Q: The target is a DUF4625 domain-containing protein from Chitinophagaceae: MKSFLFLLACVVMVSCSEKENNDKEAPVVTLSSPTNNQVVSPGELRVKGMVTDNSYISQIHVEVHNAANAEVLHVHIHPTSKSYALDQPVMLQAGVKYKIKVIVDDPSANTTIAQVDISCN

The starting binder is a nanobody, numbered sequentially: EVQLVESGGGLVQAGGSLRLSCAASGSDSSSYWQRWYRQAPGKQRELVASIYSSGSTEYVDSVKGRFTISRDNAENTLYLQMNSLKPEDTAVYYCWDLRWTDDGTHYWGQGTQVTVSS

In silico complex, binder last:
Amino acid sequence: MKSFLFLLACVVMVSCSEKENNDKEAPVVTLSSPTNNQVVSPGELRVKGMVTDNSYISQIHVEVHNAANAEVLHVHIHPTSKSYALDQPVMLQAGVKYKIKVIVDDPSANTTIAQVDISCN
Amino acid sequence: EVQLVESGGGLVQAGGSLRLSCAASGSDSSSYWQRWYRQAPGKQRELVASIYSSGSTEYVDSVKGRFTISRDNAENTLYLQMNSLKPEDTAVYYCWDLRWTDDGTHYWGQGTQVTVSS
Repeated sequence: MKSFLFLLACVVMVSCSEKENNDKEAPVVTLSSPTNNQVVSPGELRVKGMVTDNSYISQIHVEVHNAANAEVLHVHIHPTSKSYALDQPVMLQAGVKYKIKVIVDDPSANTTIAQVDISCN
Repeated sequence: EVQLVESGGGLVQAGGSLRLSCAASGSDSSSYWQRWYRQAPGKQRELVASIYSSGSTEYVDSVKGRFTISRDNAENTLYLQMNSLKPEDTAVYYCWDLRWTDDGTHYWGQGTQVTVSS
């Protein structure tokens, strides 16, 4: 607790309130492929994007569900870096609609979610 | 809008048990992922346990074998069973709920204090 008590000095201990530790920026997720509502061919689709964080990325989940909410893919990635180039294959069936989620956490309990829906011919 | 209300925290001696509950209200959608986090004094909030849409679970190593996350979808309630509590488990415990929505909406509870005395 000694590091907390310097809050009365209000600066040099870098901890004035509980929110200082929670003010770190959330991760940024930018999906480049697929795009929302894209119609794709059956077979292998590659989920591509860029994930960044000002401190580091603690984990990335790529989850794919079909229209009945059955899990098609759940991948857990621990990059331990400030950036990660996502390139995740998933096998898709003809005639099925999918929801793709990329869920990213940093060490400060910030979470960012990117989501796209797709249809497979 | 979802509201999350935690309960079940309190003071307990080391080796004891507590069961935390998190009741969700105010939404027509169901939960996708649910988690418990904790924040000890002077520390960052940390992930304790997750339950995923499939029902599978994950835990931080320090609580494996002692803590169990579960949910009752009919009651819209998430649980954390905490056994063999240690003073190091002292923290404010928060539930976290990611909804089945297309915008990735998630919510935090207000927290419940757990204090484990030696």

How does it sit?

A: Every structure and change in binding here is computed, not measured. The binder lies across the target's strands. Its CDR1 and CDR2 meet the region around target His61, Glu63 and His65, CDR3 reaches target Thr111 and Ile113, and the framework covers target Ala109. This design is the first reference.

Q: Is W33L a help, a hindrance or neither?

A: A large predicted hindrance. Binder Trp33, in CDR1, rests against target His61, Glu63 and Ile103 and hydrogen-bonds to Glu63. Leucine lacks the broad ring and its NH donor, which may explain why no reliable pose emerges.

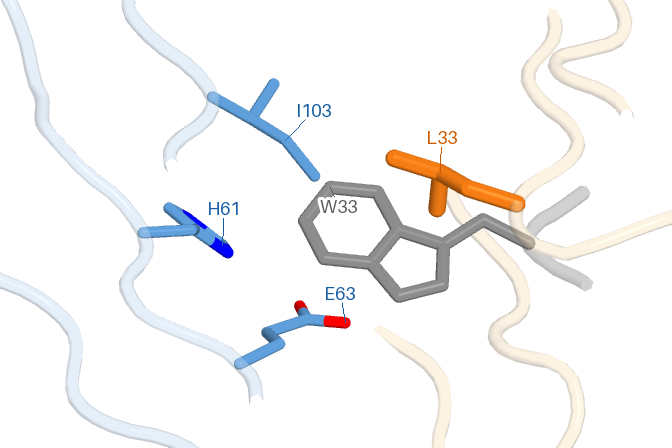
W33L beside target His61, Glu63 and Ile103, with the old side chain gray, the new one orange and target residues blue. Only one of the repeated predictions is pictured each time, with dashes for its possible hydrogen bonds; the text goes by what most predictions agree on, which may be fewer bonds.

Q: Does the binder attach better after R35S?

A: No, far less well in the model. Binder Arg35 forms a salt bridge with target Asp105. Short, neutral serine cannot replace it, and the mutant has no dependable placement.

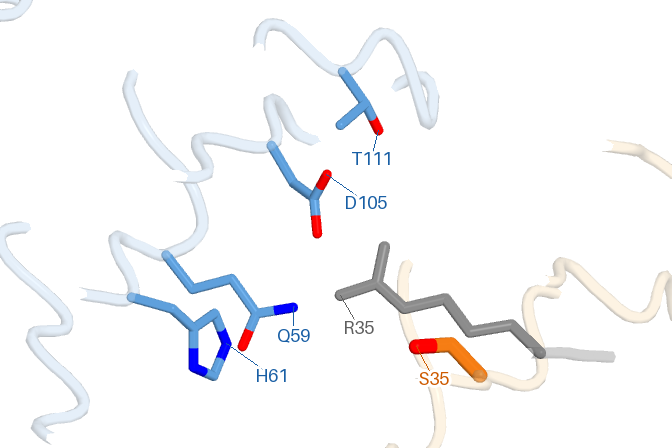
R35S near target Gln59, His61, Asp105 and Thr111.

Q: Any benefit from W33L+T101D+T105P+H106Q?

A: None; it is a predicted liability. Binder Leu33 only grazes target Ile103. In CDR3, Asp101 and Pro105 touch little or nothing, while Gln106 gains a hydrogen bond to the backbone of target Thr111. Losing the tryptophan probably outweighs that.

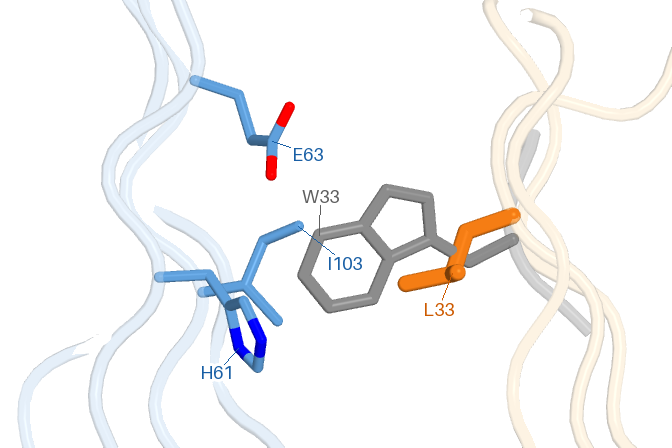
W33L with target His61, Glu63 and Ile103.

Q: Does Y52P give the target a stronger partner?

A: No, a much weaker one is predicted, with no settled pose. Binder Tyr52, in CDR2, lies against target His61 and His74. Proline removes that aromatic surface and may distort the backbone.

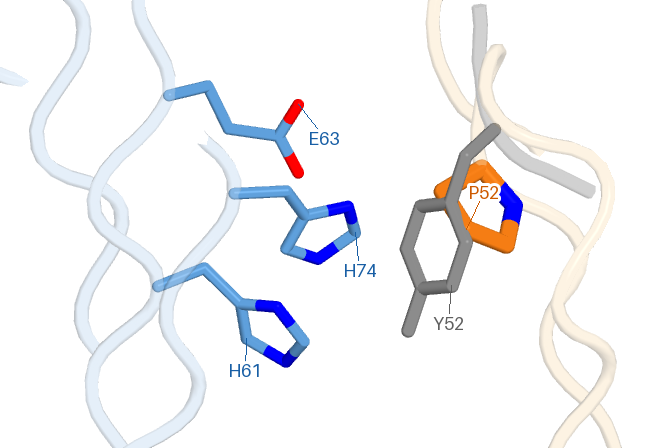
Y52P near target His61, Glu63 and His74.

Q: Should I worry about W33N+R35Y+Y52K+W100H?

A: Yes, binding is predicted to worsen sharply, and the pose is uncertain. The binder gives up its salt bridge and three large rings, including Trp100 against target His65 and Asn69. The blame cannot be divided.

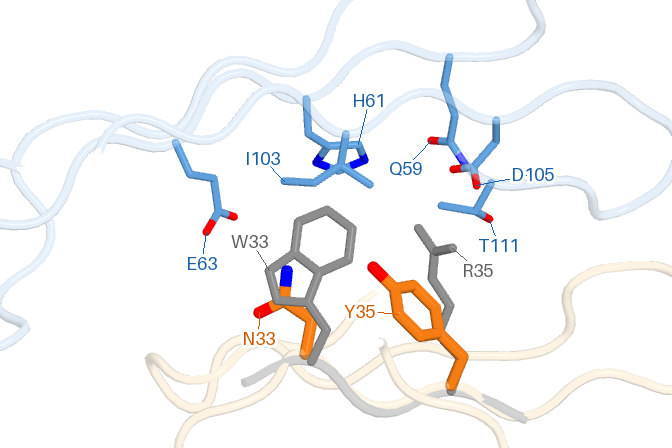
W33N+R35Y laid onto the reference pose, with target His61, Glu63, Ile103 and Asp105.

Q: Does Y32R make the binder less sticky?

A: No, stickier in the model, and it becomes the reference. Binder Tyr32 hydrogen-bonds to target Glu63 and touches His65 and Lys101, whereas arginine holds no lasting contact. Binder Trp100 now reaches target Glu63, Lys99 and Lys101, so the gain may be indirect.

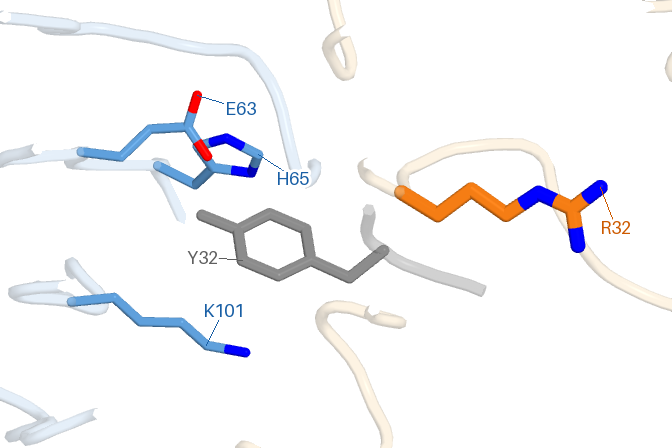
Y32R with target Glu63, His65 and Lys101.

Q: What is the verdict on S56R+W100F+D103G+H106Q?

A: A predicted help, and all four substitutions are kept. Binder Phe100 gives up tryptophan's hydrogen bonds but settles against target Lys101 and Ile103. Binder Gln106 goes beyond histidine's light touch, packing against target Thr111 and Ile113 and bonding to the Thr111 backbone. Binder Arg56 and Gly103 only brush the surface. No single substitution can take the credit.

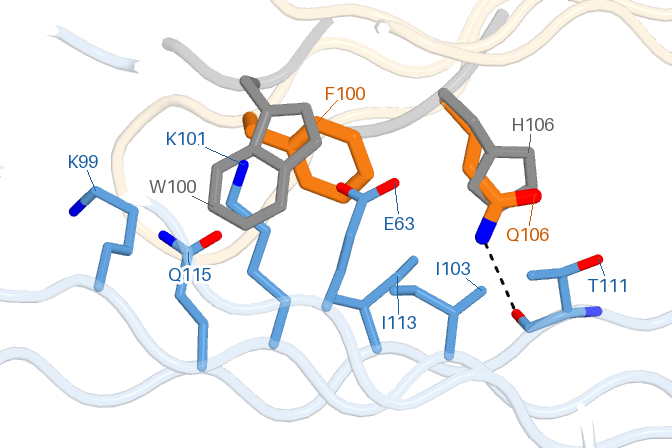
W100F+H106Q with target Lys101, Ile103, Thr111 and Ile113.

Q: Does R32Y improve attachment?

A: No, it is predicted to be about as before, so the reference stays. Binder Tyr32 regains target Glu63, His65 and Lys101, but binder Ser31 loses a hydrogen bond to that lysine. Binder Phe100 trades target Ile103 for Ile113 and Gln115. These exchanges seem to cancel.

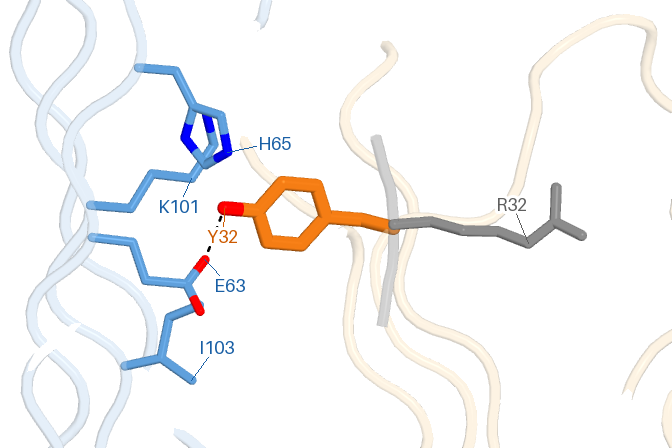
R32Y with target Glu63, His65, Lys101 and Ile103.

Q: Any benefit from R32Y+G104P?

A: Yes, a predicted benefit, making this the reference. Binder Tyr32 recovers the same contacts, and CDR3's Pro104 presses on target Ile113, where glycine only skims Gln115. Since R32Y alone is neutral, proline appears responsible, perhaps by adding nonpolar contact and stiffening the loop.

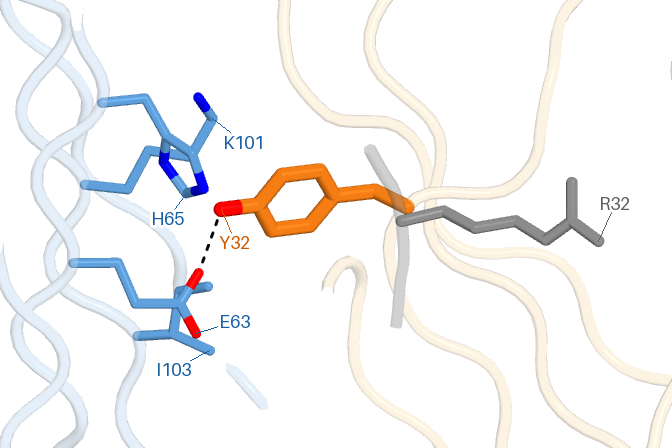
R32Y beside target Glu63, His65, Lys101 and Ile103.

Q: Does W33L+F100W make a stronger partner?

A: No, a far weaker one in the model, without a trustworthy pose. It replaces binder Phe100, which spans target Lys101, Ile113 and Gln115, but removing Trp33 could explain the result alone.

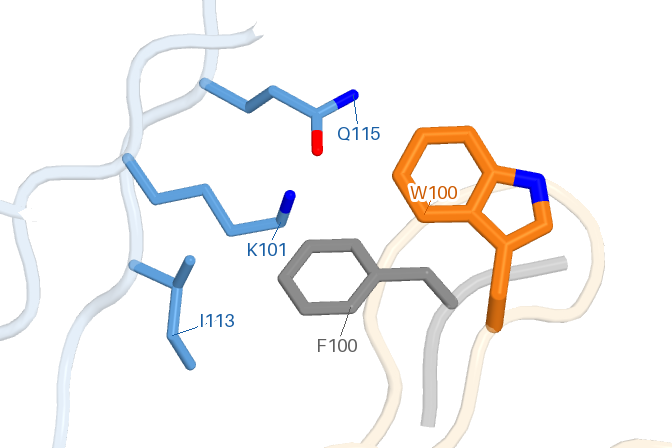
F100W laid onto the reference pose, with target Lys101, Ile113 and Gln115.

Q: Is Y32N+Y52Q cause for worry?

A: Yes, predicted binding falls steeply. Binder Asn32 hardly reaches target Glu63 and Lys101. Binder Gln52 hydrogen-bonds to Glu63 instead of covering the target histidines, while Trp33 loses its own bond there. Amides seem poor replacements for this pair of rings.

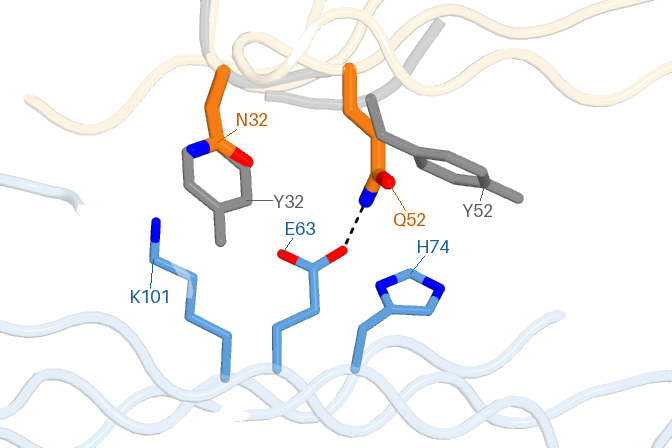
Y32N+Y52Q with target Glu63, His74 and Lys101, the old binder laid onto the new pose.

Q: Is the binder less sticky with S54Y+L98V?

A: Yes, in the model. Binder Tyr54 reaches much further than serine, touching target His65 and bonding to the backbone of Asn69, Ala70 and Glu71. Binder Val98 keeps leucine's contact with target Ile113, but the pose shifts and Gln106 loses its own. The added contacts may come at the cost of overall fit.

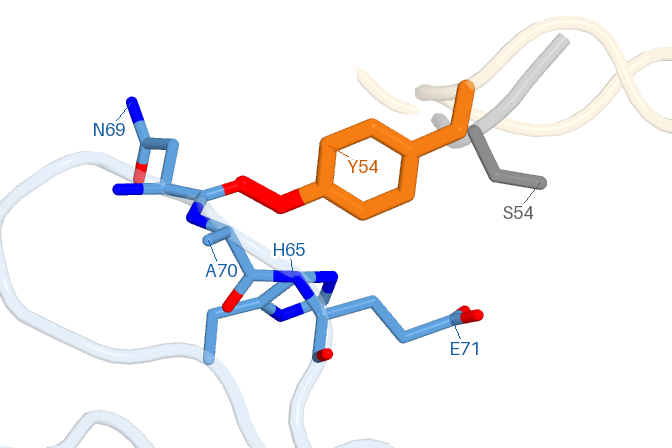
S54Y with target His65, Asn69, Ala70 and Glu71, the old binder laid onto the new pose.

Q: Does Y32G+W33L help or hinder?

A: It is predicted to hinder greatly, leaving no clear pose. Both CDR1 rings go, and with them their hydrogen bonds to target Glu63.

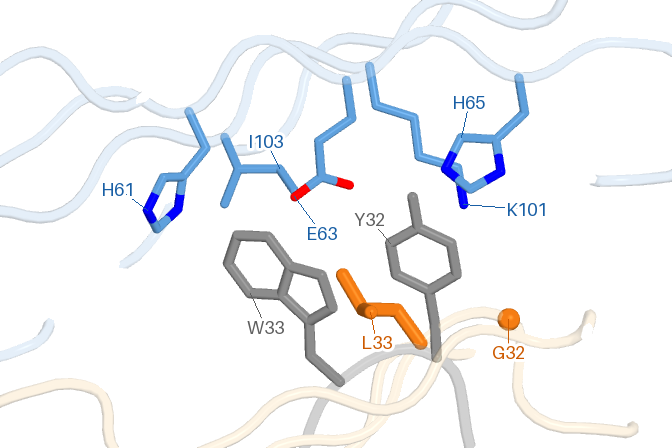
Y32G+W33L with target His61, Glu63, His65, Lys101 and Ile103.

Q: Is attachment better after W33L+P104D?

A: No, far poorer in the model, with no reliable placement. Aspartate would put charge where binder Pro104 meets nonpolar target Ile113, though losing Trp33 obscures that effect.

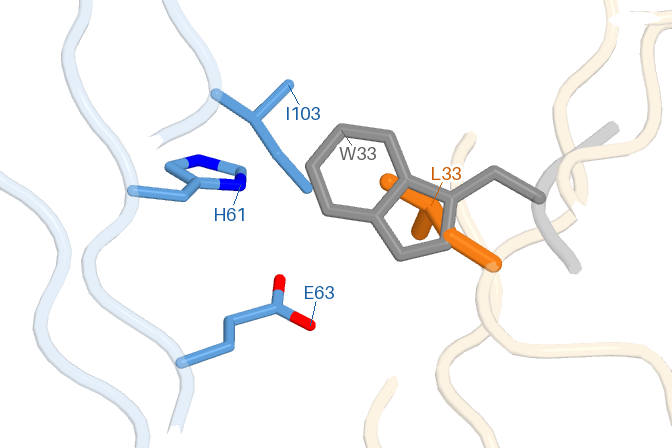
W33L near target His61, Glu63 and Ile103.

Q: Any gain from Y32E+W33N+F100L+Q106H?

A: None; it is a large predicted liability, and the pose is unresolved. The binder loses three rings and the glutamine that bonds to target Thr111. Its Glu32 might also repel target Glu63.

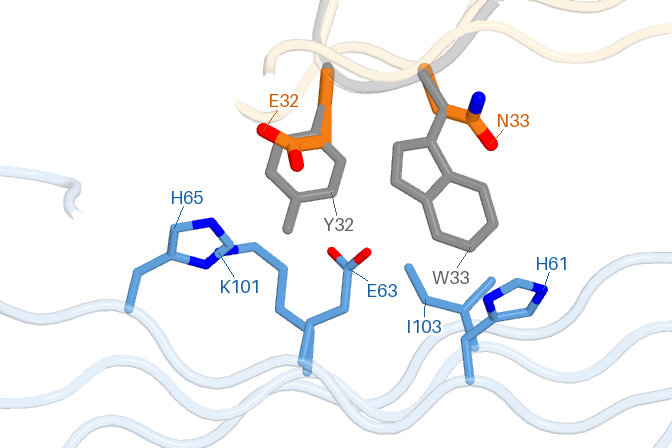
Y32E+W33N laid onto the reference pose, with target His61, Glu63, His65 and Lys101.

Q: Does Y32F+Y52F+S54V+P104H yield a stronger partner?

A: No, a much weaker one is expected, with no credible pose. The rings survive, but binder Phe32 lacks the hydroxyl to bond with target Glu63, and Pro104 no longer meets target Ile113. The cause is not isolated.

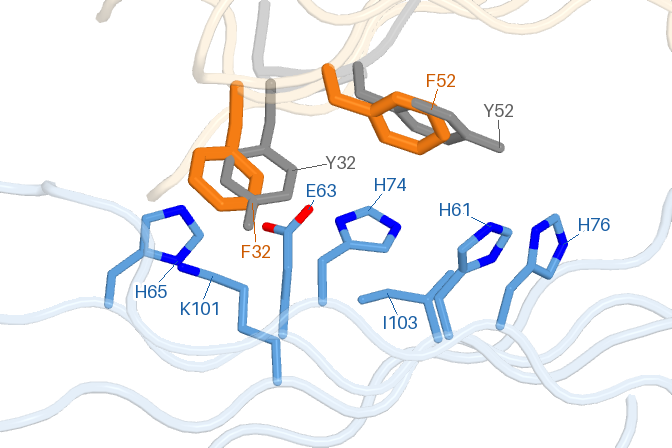
Y32F+Y52F with target His61, Glu63, His65 and His74.

Q: Should S53Y+F100I concern me?

A: Yes, predicted binding drops sharply, and no pose is convincing. Tyrosine may crowd the spot where binder Ser53 skims target Glu63 and His65, while branched isoleucine may fit less well than flat Phe100.

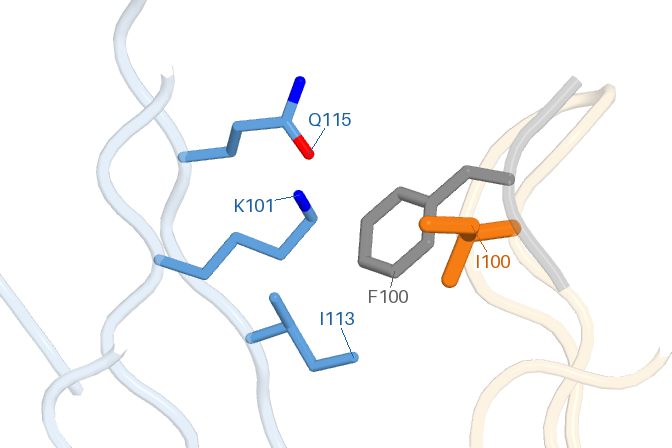
F100I with target Lys101, Ile113 and Gln115.

Q: Which design is best overall?

A: The one carrying S56R+W100F+D103G+G104P+H106Q, with Tyr32 restored. It is predicted to bind far better than the start, and its well-defined interface includes a salt bridge from binder Arg56 to target Glu71.

Its sequence is: EVQLVESGGGLVQAGGSLRLSCAASGSDSSSYWQRWYRQAPGKQRELVASIYSSGRTEYVDSVKGRFTISRDNAENTLYLQMNSLKPEDTAVYYCWDLRFTDGPTQYWGQGTQVTVSS

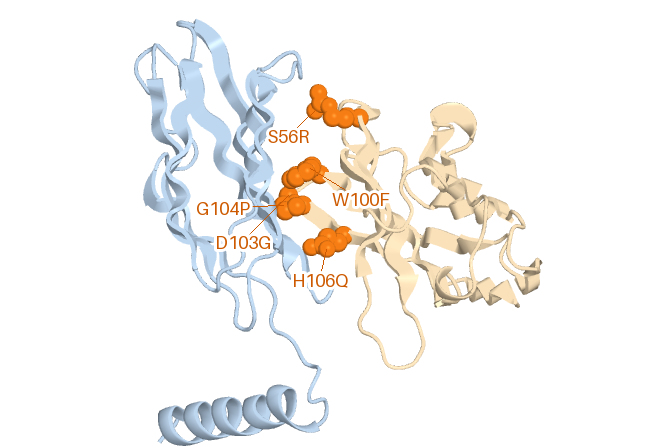
The final complex, with the target pale blue, the binder pale orange and side chains that differ from the start as orange spheres.

Q: What does this target want from a binder?

A: The predictions favor binder Trp33 and Tyr52 as broad rings over the target's His61 region, with Trp33 donating a hydrogen bond to Glu63, and Arg35 as a positive partner for target Asp105. In CDR3, they favor nonpolar Leu98, Phe100 and Pro104 around target Ile113, plus Gln106 bonding to the Thr111 backbone, though only the proline's benefit is separated out. Binder position 32 accepts tyrosine or arginine. The predictions argue against shrinking the side chains at 33, 35 or 52 and, less certainly, against bulky rings at 53 or 54.